Designing a minibinder for a Chryseobacterium DUF6705 protein

The binder covers a sheet-and-loop surface of a DUF6705 domain-containing protein from Chryseobacterium, including a largely nonpolar patch and a neighbouring strand. All structures and binding outcomes here are computed, not measured.

Target: MKNIIKSICFILVFITINNCNTQIHVSDPHIDKFTGTWKWGDNVNGLTLILKRENNIQPFKTDTNTLLDSLIGFHKINKNGQTTEDSTSYFNTNFNDKKQTCVGNSDNDDSNLLVLFMSHKGKGVRLKISFIDTTHIKITEVINREGARVIYPGQNPTDWSIDIPANIILTKQ

Starting binder, 73 residues: SKKRVLNKNADRYLAYKDEDGDPVMKPVNSEEELKEIILEVKESSPDAILFLIDADDMSDKEILQFVLVLPKA

The two are predicted to dock like this:
Amino acid sequence: MKNIIKSICFILVFITINNCNTQIHVSDPHIDKFTGTWKWGDNVNGLTLILKRENNIQPFKTDTNTLLDSLIGFHKINKNGQTTEDSTSYFNTNFNDKKQTCVGNSDNDDSNLLVLFMSHKGKGVRLKISFIDTTHIKITEVINREGARVIYPGQNPTDWSIDIPANIILTKQ
Amino acid sequence: SKKRVLNKNADRYLAYKDEDGDPVMKPVNSEEELKEIILEVKESSPDAILFLIDADDMSDKEILQFVLVLPKA
Repeated sequence: MKNIIKSICFILVFITINNCNTQIHVSDPHIDKFTGTWKWGDNVNGLTLILKRENNIQPFKTDTNTLLDSLIGFHKINKNGQTTEDSTSYFNTNFNDKKQTCVGNSDNDDSNLLVLFMSHKGKGVRLKISFIDTTHIKITEVINREGARVIYPGQNPTDWSIDIPANIILTKQ
Repeated sequence: SKKRVLNKNADRYLAYKDEDGDPVMKPVNSEEELKEIILEVKESSPDAILFLIDADDMSDKEILQFVLVLPKA
């Protein structure tokens, strides 16, 4: 019943504001320090993240009342001398162009921790990224959400492996 | 109180991107409901890559961010 109580509170607040639209705007004042191009490794084994702030993201077409301020991003993975994933050429696009492969926000309890979801091998993986200084960030955790996949007959099973090691430091370019 | 970015309370969500790359999340409160939703989604989005997300393990914001990085149908 948590959502019913929350909905009632929002309705009561907005009833007194002369029929204003009910909006939920999730802001994040702590993500700007994570913006930029960040690299670990090299062309043999490496990761590039390009992260930028975008405000007023509308994630659902049918819900004009929910807006987010988030990091969006693009990534490149090199594994064993091959580029296996690369969305970095889209760095100049916005959320509505639907080219980003990363989305994240600062942790609710630690403004120096970024929780970033990244597209990887047909699934979403969660990265936890600590701010170290203006030129260094550290990925402290990389996990996926096992057991979440529903497979139609004829579809390939999900590759649950993760090609990015934890505990790597990325340097701002 | 926590801000919610999802419209409905649910134990689980069936999540995917449609063919236009838009996120879709369908609340699931029983196994019978899940079976019905899967059949409907298979008819409307036959190439969708579906994920079943447990709402107890992720905040609403994390669930949304997970869906936003899924591959499209």

Substitutions always refer to the binder. The baseline is the best design so far, and each mutant changes several of its residues together, so no single substitution can take the credit or blame.

1. How would affinity compare after N7K, P23A and D57K? N7 has no steady contact, P23 rests on target F60, and loop residue D57 grazes target R145. Predicted affinity is higher, and all three enter the baseline. The binder shifts: A23 keeps its contact, K7 finds no steady partner, and K57 lies along target E146 and G147, its backbone hydrogen-bonding to R145. Lysine may suit the acidic E146 better than aspartate does.

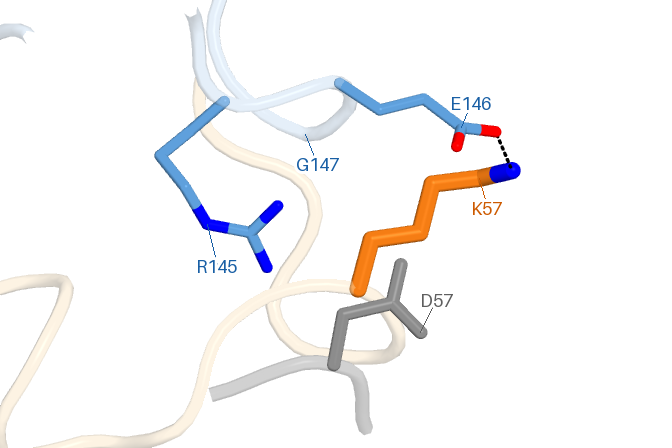
D57K near target R145, E146 and G147, with the old side chain gray, the new one orange and target residues blue. Each close-up shows one of several predicted models, with close polar atoms joined by dashes; the text follows the consensus of the predictions, so the two can differ.

2. Do A48Q, M58Y and P71A make a better or a worse binder? All sit in loops: A48 brushes target Y152 and Q155, M58 meets R145, and P71 meets G122. The prediction is a far worse binder, so the baseline stays. The mutant cannot be placed reliably, leaving the cause unknown.

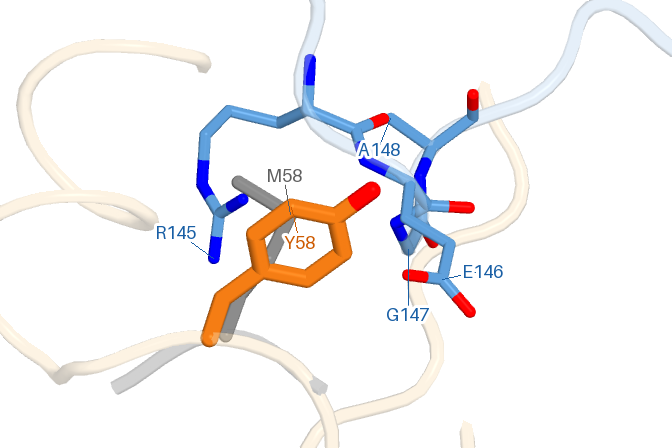
M58Y laid onto the baseline's pose, beside target R145 through A148.

3. Do D22E, I38V and L50F tighten binding? D22 forms salt bridges with target K61 and K98, I38 touches I151, and L50 pairs its backbone with I151 and touches Y152. Predicted binding stays roughly level, and the baseline stands. E22 keeps the K98 bridge, V38 meets target Y152, and F50 moves to Q155. These peripheral contacts seem exchangeable.

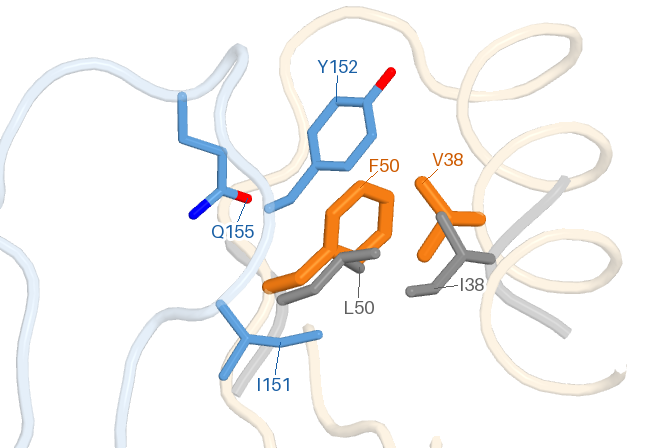
L50F and I38V with target I151, Y152 and Q155.

4. Would a mutant with A23W, A48Y and L52W beat the baseline? A23 touches target F60, A48 skims Y152 and Q155, and third-strand L52 pairs its backbone with R149 while touching I151. It is expected to fall far short and is dropped. No dependable arrangement emerges; crowding by the large rings is only a guess.

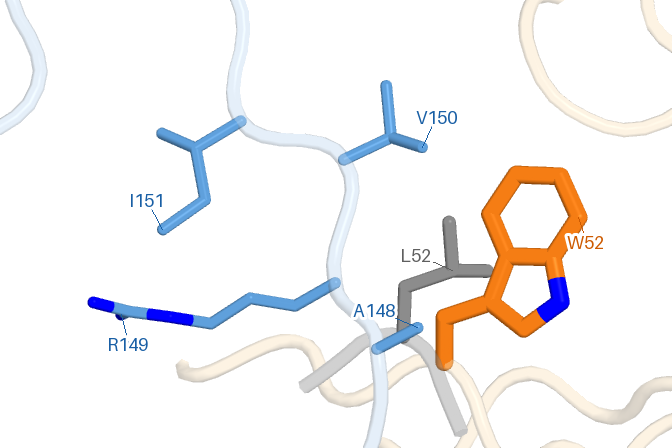
L52W beside target A148 through I151.

5. Which way does binding move with F51A, L52I and K57D? F51 nestles among target K123 and A148 through V150, L52 pairs with R149, and K57 lines E146 and G147. Predicted binding drops sharply, so none is kept. The binder shifts, A51 touches only target E146, I52 pairs with A148, and D57 retains just its backbone bond. Removing the ring probably costs nonpolar contact.

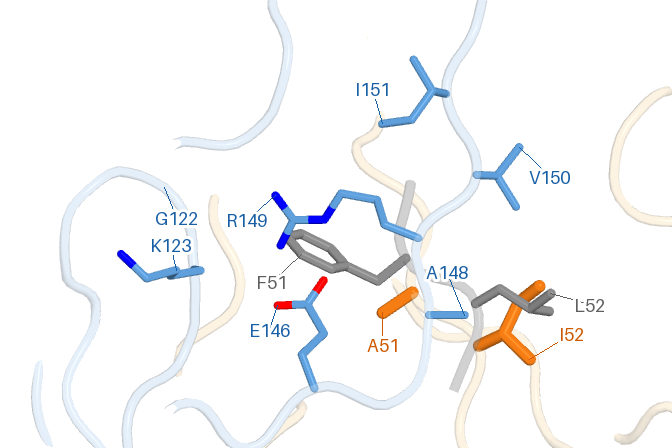
L52I and F51A near target K123, E146 and A148 through I151.

6. How would affinity compare after K3T, R4S and L52P? Near the binder's N-terminus, K3 touches target V26 and R4 grazes I24, while L52 pairs with R149. Computed affinity is far lower, and the baseline holds. T3 moves to target I24, which S4 still grazes. P52 touches target A148 and R149 without pairing, plausibly because proline has no backbone NH to donate.

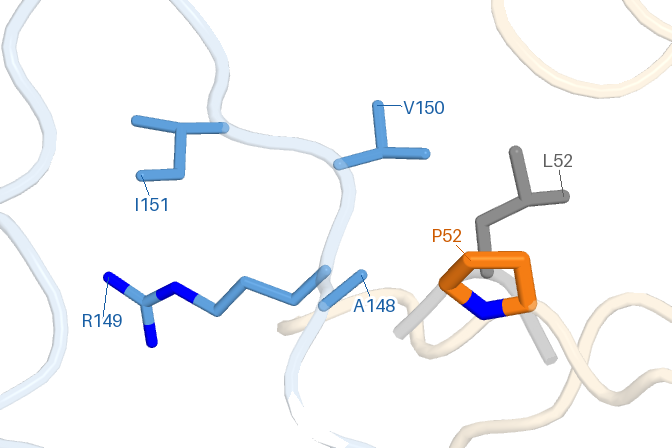
L52P against target A148 through I151.

7. Do F51W, I53V and Q65D make a better or a worse binder? F51 lies among target K123 and A148 through V150, and I53 touches A148. Q65, in the second helix, rests on target V103 and F117 and hydrogen-bonds to N105. The prediction is a better binder, which becomes the baseline. W51 additionally reaches target W160, V53 keeps its contact, and D65 loses only the hydrogen bond. Binder K3 now engages target N105, S106 and N108. The larger ring may fill its site more fully.

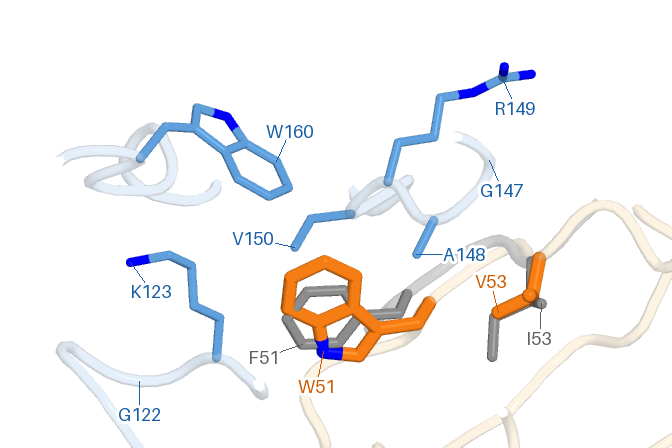
F51W and I53V with target K123, G147 through V150, and W160.

8. Do L6F, G21Y and D54N strengthen the hold? L6 touches target F60, G21 skims K98, and D54 pairs its backbone with G147. Predicted binding is worse, so they are discarded. F6 stays on target F60 and Y21 meets K98, but N54 has no steady partner and binder K3 loses its new bonds. The lost hydrogen bonds may outweigh the added aromatic contact.

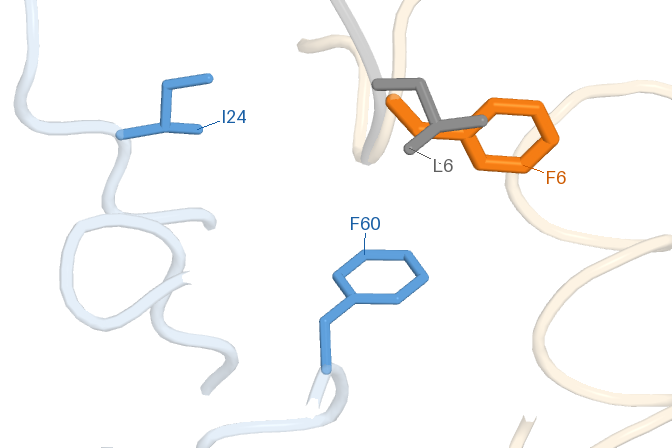
L6F beside target I24 and F60.

9. Would L50F, L64M and V69Y outdo the baseline? L50 pairs with target I151. In the second helix, L64 touches target P59, F60 and L68, while V69 sits among T101 through V103 and F117 through S119. The mutant is predicted to fall far short and is set aside. The binder shifts, F50 pairs with target V150, and M64 adds T66. Y69 gains hydrogen bonds but leaves target T101 through V103, suggesting that this hollow prefers a compact nonpolar group.

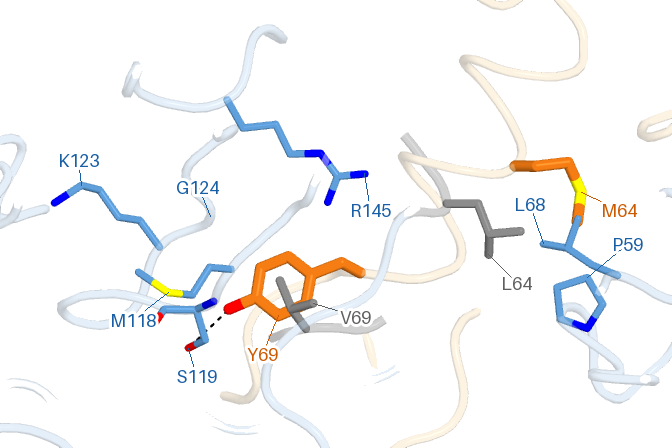
V69Y and L64M near target P59, L68, M118, S119, G124 and R145.

10. Where does binding go with K42I, P46M and V53S? First-helix K42 leans on target Y152, P46 has no steady partner, and V53 touches A148. Predicted binding falls steeply, leaving the baseline unchanged. The mutant has no trustworthy placement, so contacts offer no explanation, though serine generally favors strands less than valine does.

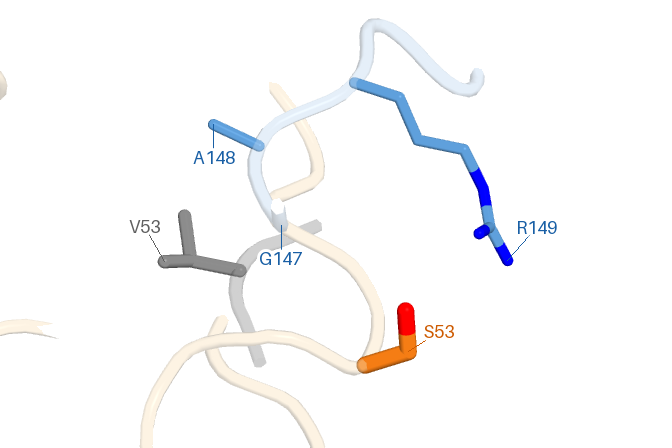
V53S laid onto the baseline's pose, near target G147, A148 and R149.

11. How would affinity compare after V5H, I38V and L50A? V5 hydrogen-bonds through its backbone to target T66, while I38 and L50 engage I151. Modelled affinity is lower, and the mutant is dropped. H5 loses steady contact, V38 meets target V150 and Y152, and A50 pairs with V150. Binder K3 also loses its hydrogen bonds. Since I38V was tolerated in mutant 3, the loosened N-terminus or smaller residue 50 seems more suspect.

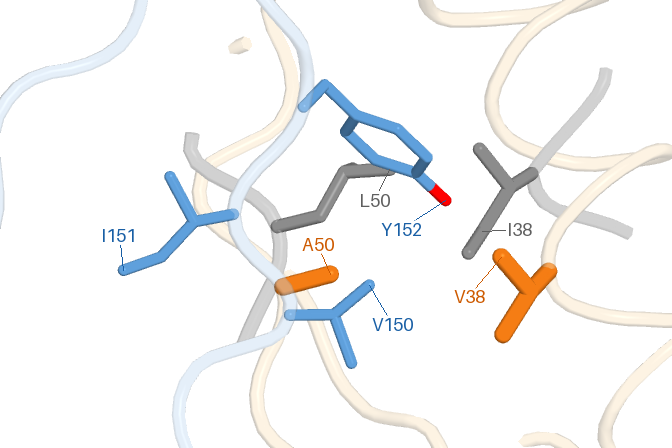
L50A and I38V with target V150, I151 and Y152.

12. Do M25W, K57I and L64W make a better or a worse binder? M25 touches target F60, K57 lines E146 and G147, and L64 meets target P59, F60 and L68. The prediction is far worse, so the baseline remains. W25 stays on target F60, while W64 leaves it and reaches I57 and F95. Binder I57 loses target E146 and G147, and binder K3's hydrogen bonds disappear. The added bulk apparently cannot compensate.

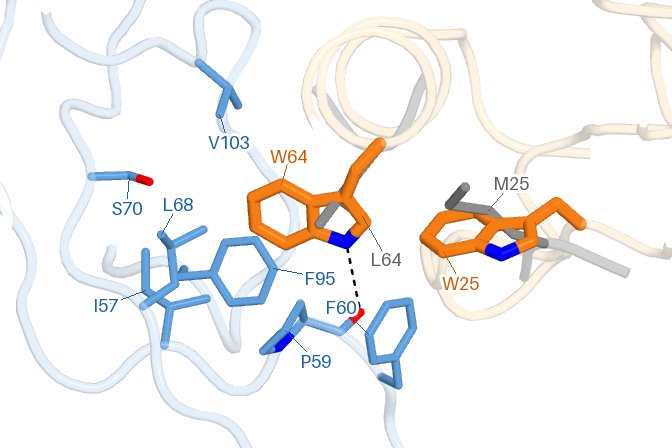
L64W and M25W among target I57, P59, F60, L68 and F95.

13. Do V53L, E62Q and L68F improve binding? V53 touches target A148, and E62 bridges to R126 and R145. Binder L68 rests on target P59, F95 and V103, its backbone bonding to Q100. Predicted binding is worse, and none is retained. The binder shifts, L53 only grazes target G147, and F68 adds target L68 but loses the Q100 bond. Neutral Q62 gives up the salt bridges, a likely cost beside these arginines.

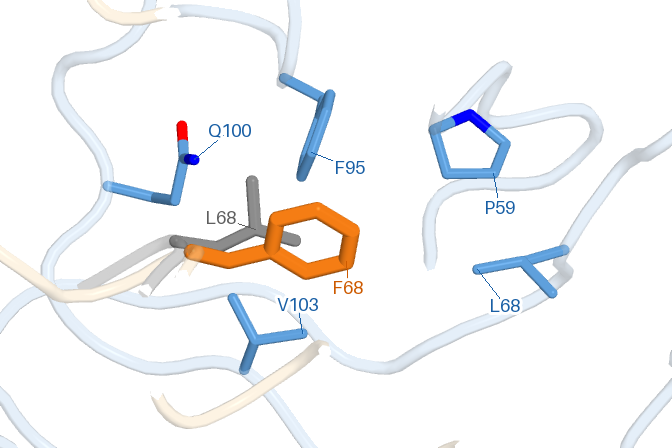
L68F with target P59, L68, F95, Q100 and V103.

14. Would S1H, W51F and V69E beat the baseline? S1 brushes target N108, W51 spans K123, A148 through V150 and W160, and V69 fills the hollow by V103 and F117. The mutant is expected to trail badly and is discarded. The binder shifts, H1 has no steady contact, and F51 keeps only target R149. E69 largely abandons the hollow for a salt bridge with target R145. Because F51 served in earlier baselines, putting charge at this nonpolar site is the likelier problem.

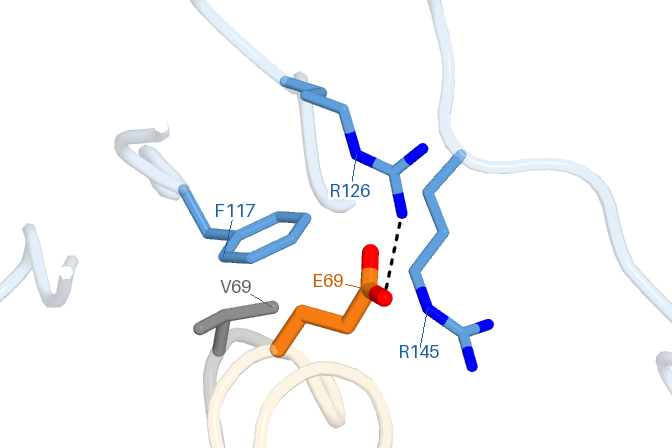
V69E near target F117, R126 and R145, with the old binder laid onto the new pose.

15. Which way does binding move with L34I, W51V and L68M? L34 grazes target I151, W51 reaches from K123 to W160, and binder L68 touches target P59, F95 and V103. Predicted binding falls greatly, so the baseline stays. I34 changes little, M68 loses target P59, and V51 keeps only A148 and R149. As with alanine, a small residue 51 probably leaves the site underfilled.

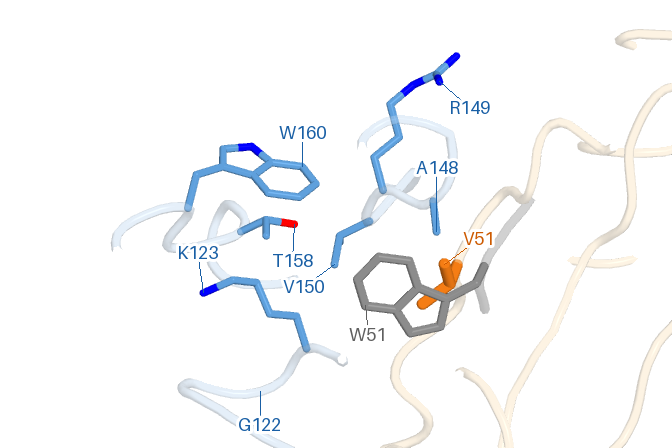
W51V among target K123, A148 through V150, and W160.

The best design is mutant 7, carrying N7K, P23A, F51W, I53V, D57K and Q65D. It is predicted to bind far better than the starting design, with a confidently modelled interface.

Final binder: SKKRVLKKNADRYLAYKDEDGDAVMKPVNSEEELKEIILEVKESSPDAILWLVDADKMSDKEILDFVLVLPKA

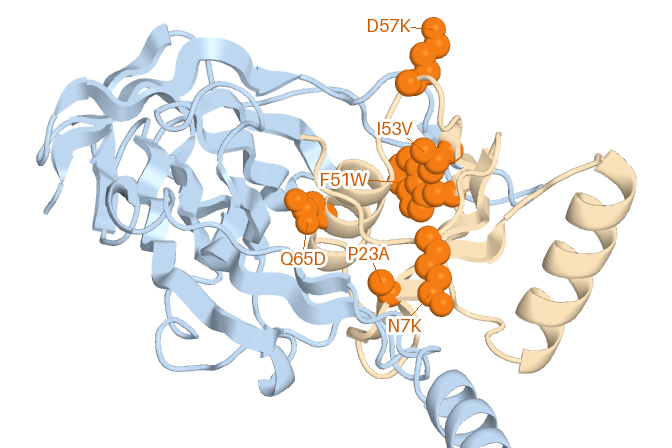
The final complex, with the target pale blue, the binder pale orange and side chains changed from the start as orange spheres.

The predictions favor a binder whose residues 50, 52 and 54 pair through the backbone with target I151, R149 and G147. They favor a large aromatic at 51, reaching target W160, with leucine at 52, valine at 53 and lysine at 57. On the second helix, they favor leucines at 64 and 68 against the patch around target P59, valine at 69 by V103 and F117, and an acid at 62 facing R126 and R145. Binder K3's hydrogen bonds to target S106 and N108 may also help. With the caution that substitutions came in groups, they argue against a small residue at 51, proline at 52, neutralizing 62, aromatic bulk at 64, 68 or 69, and charge at 69.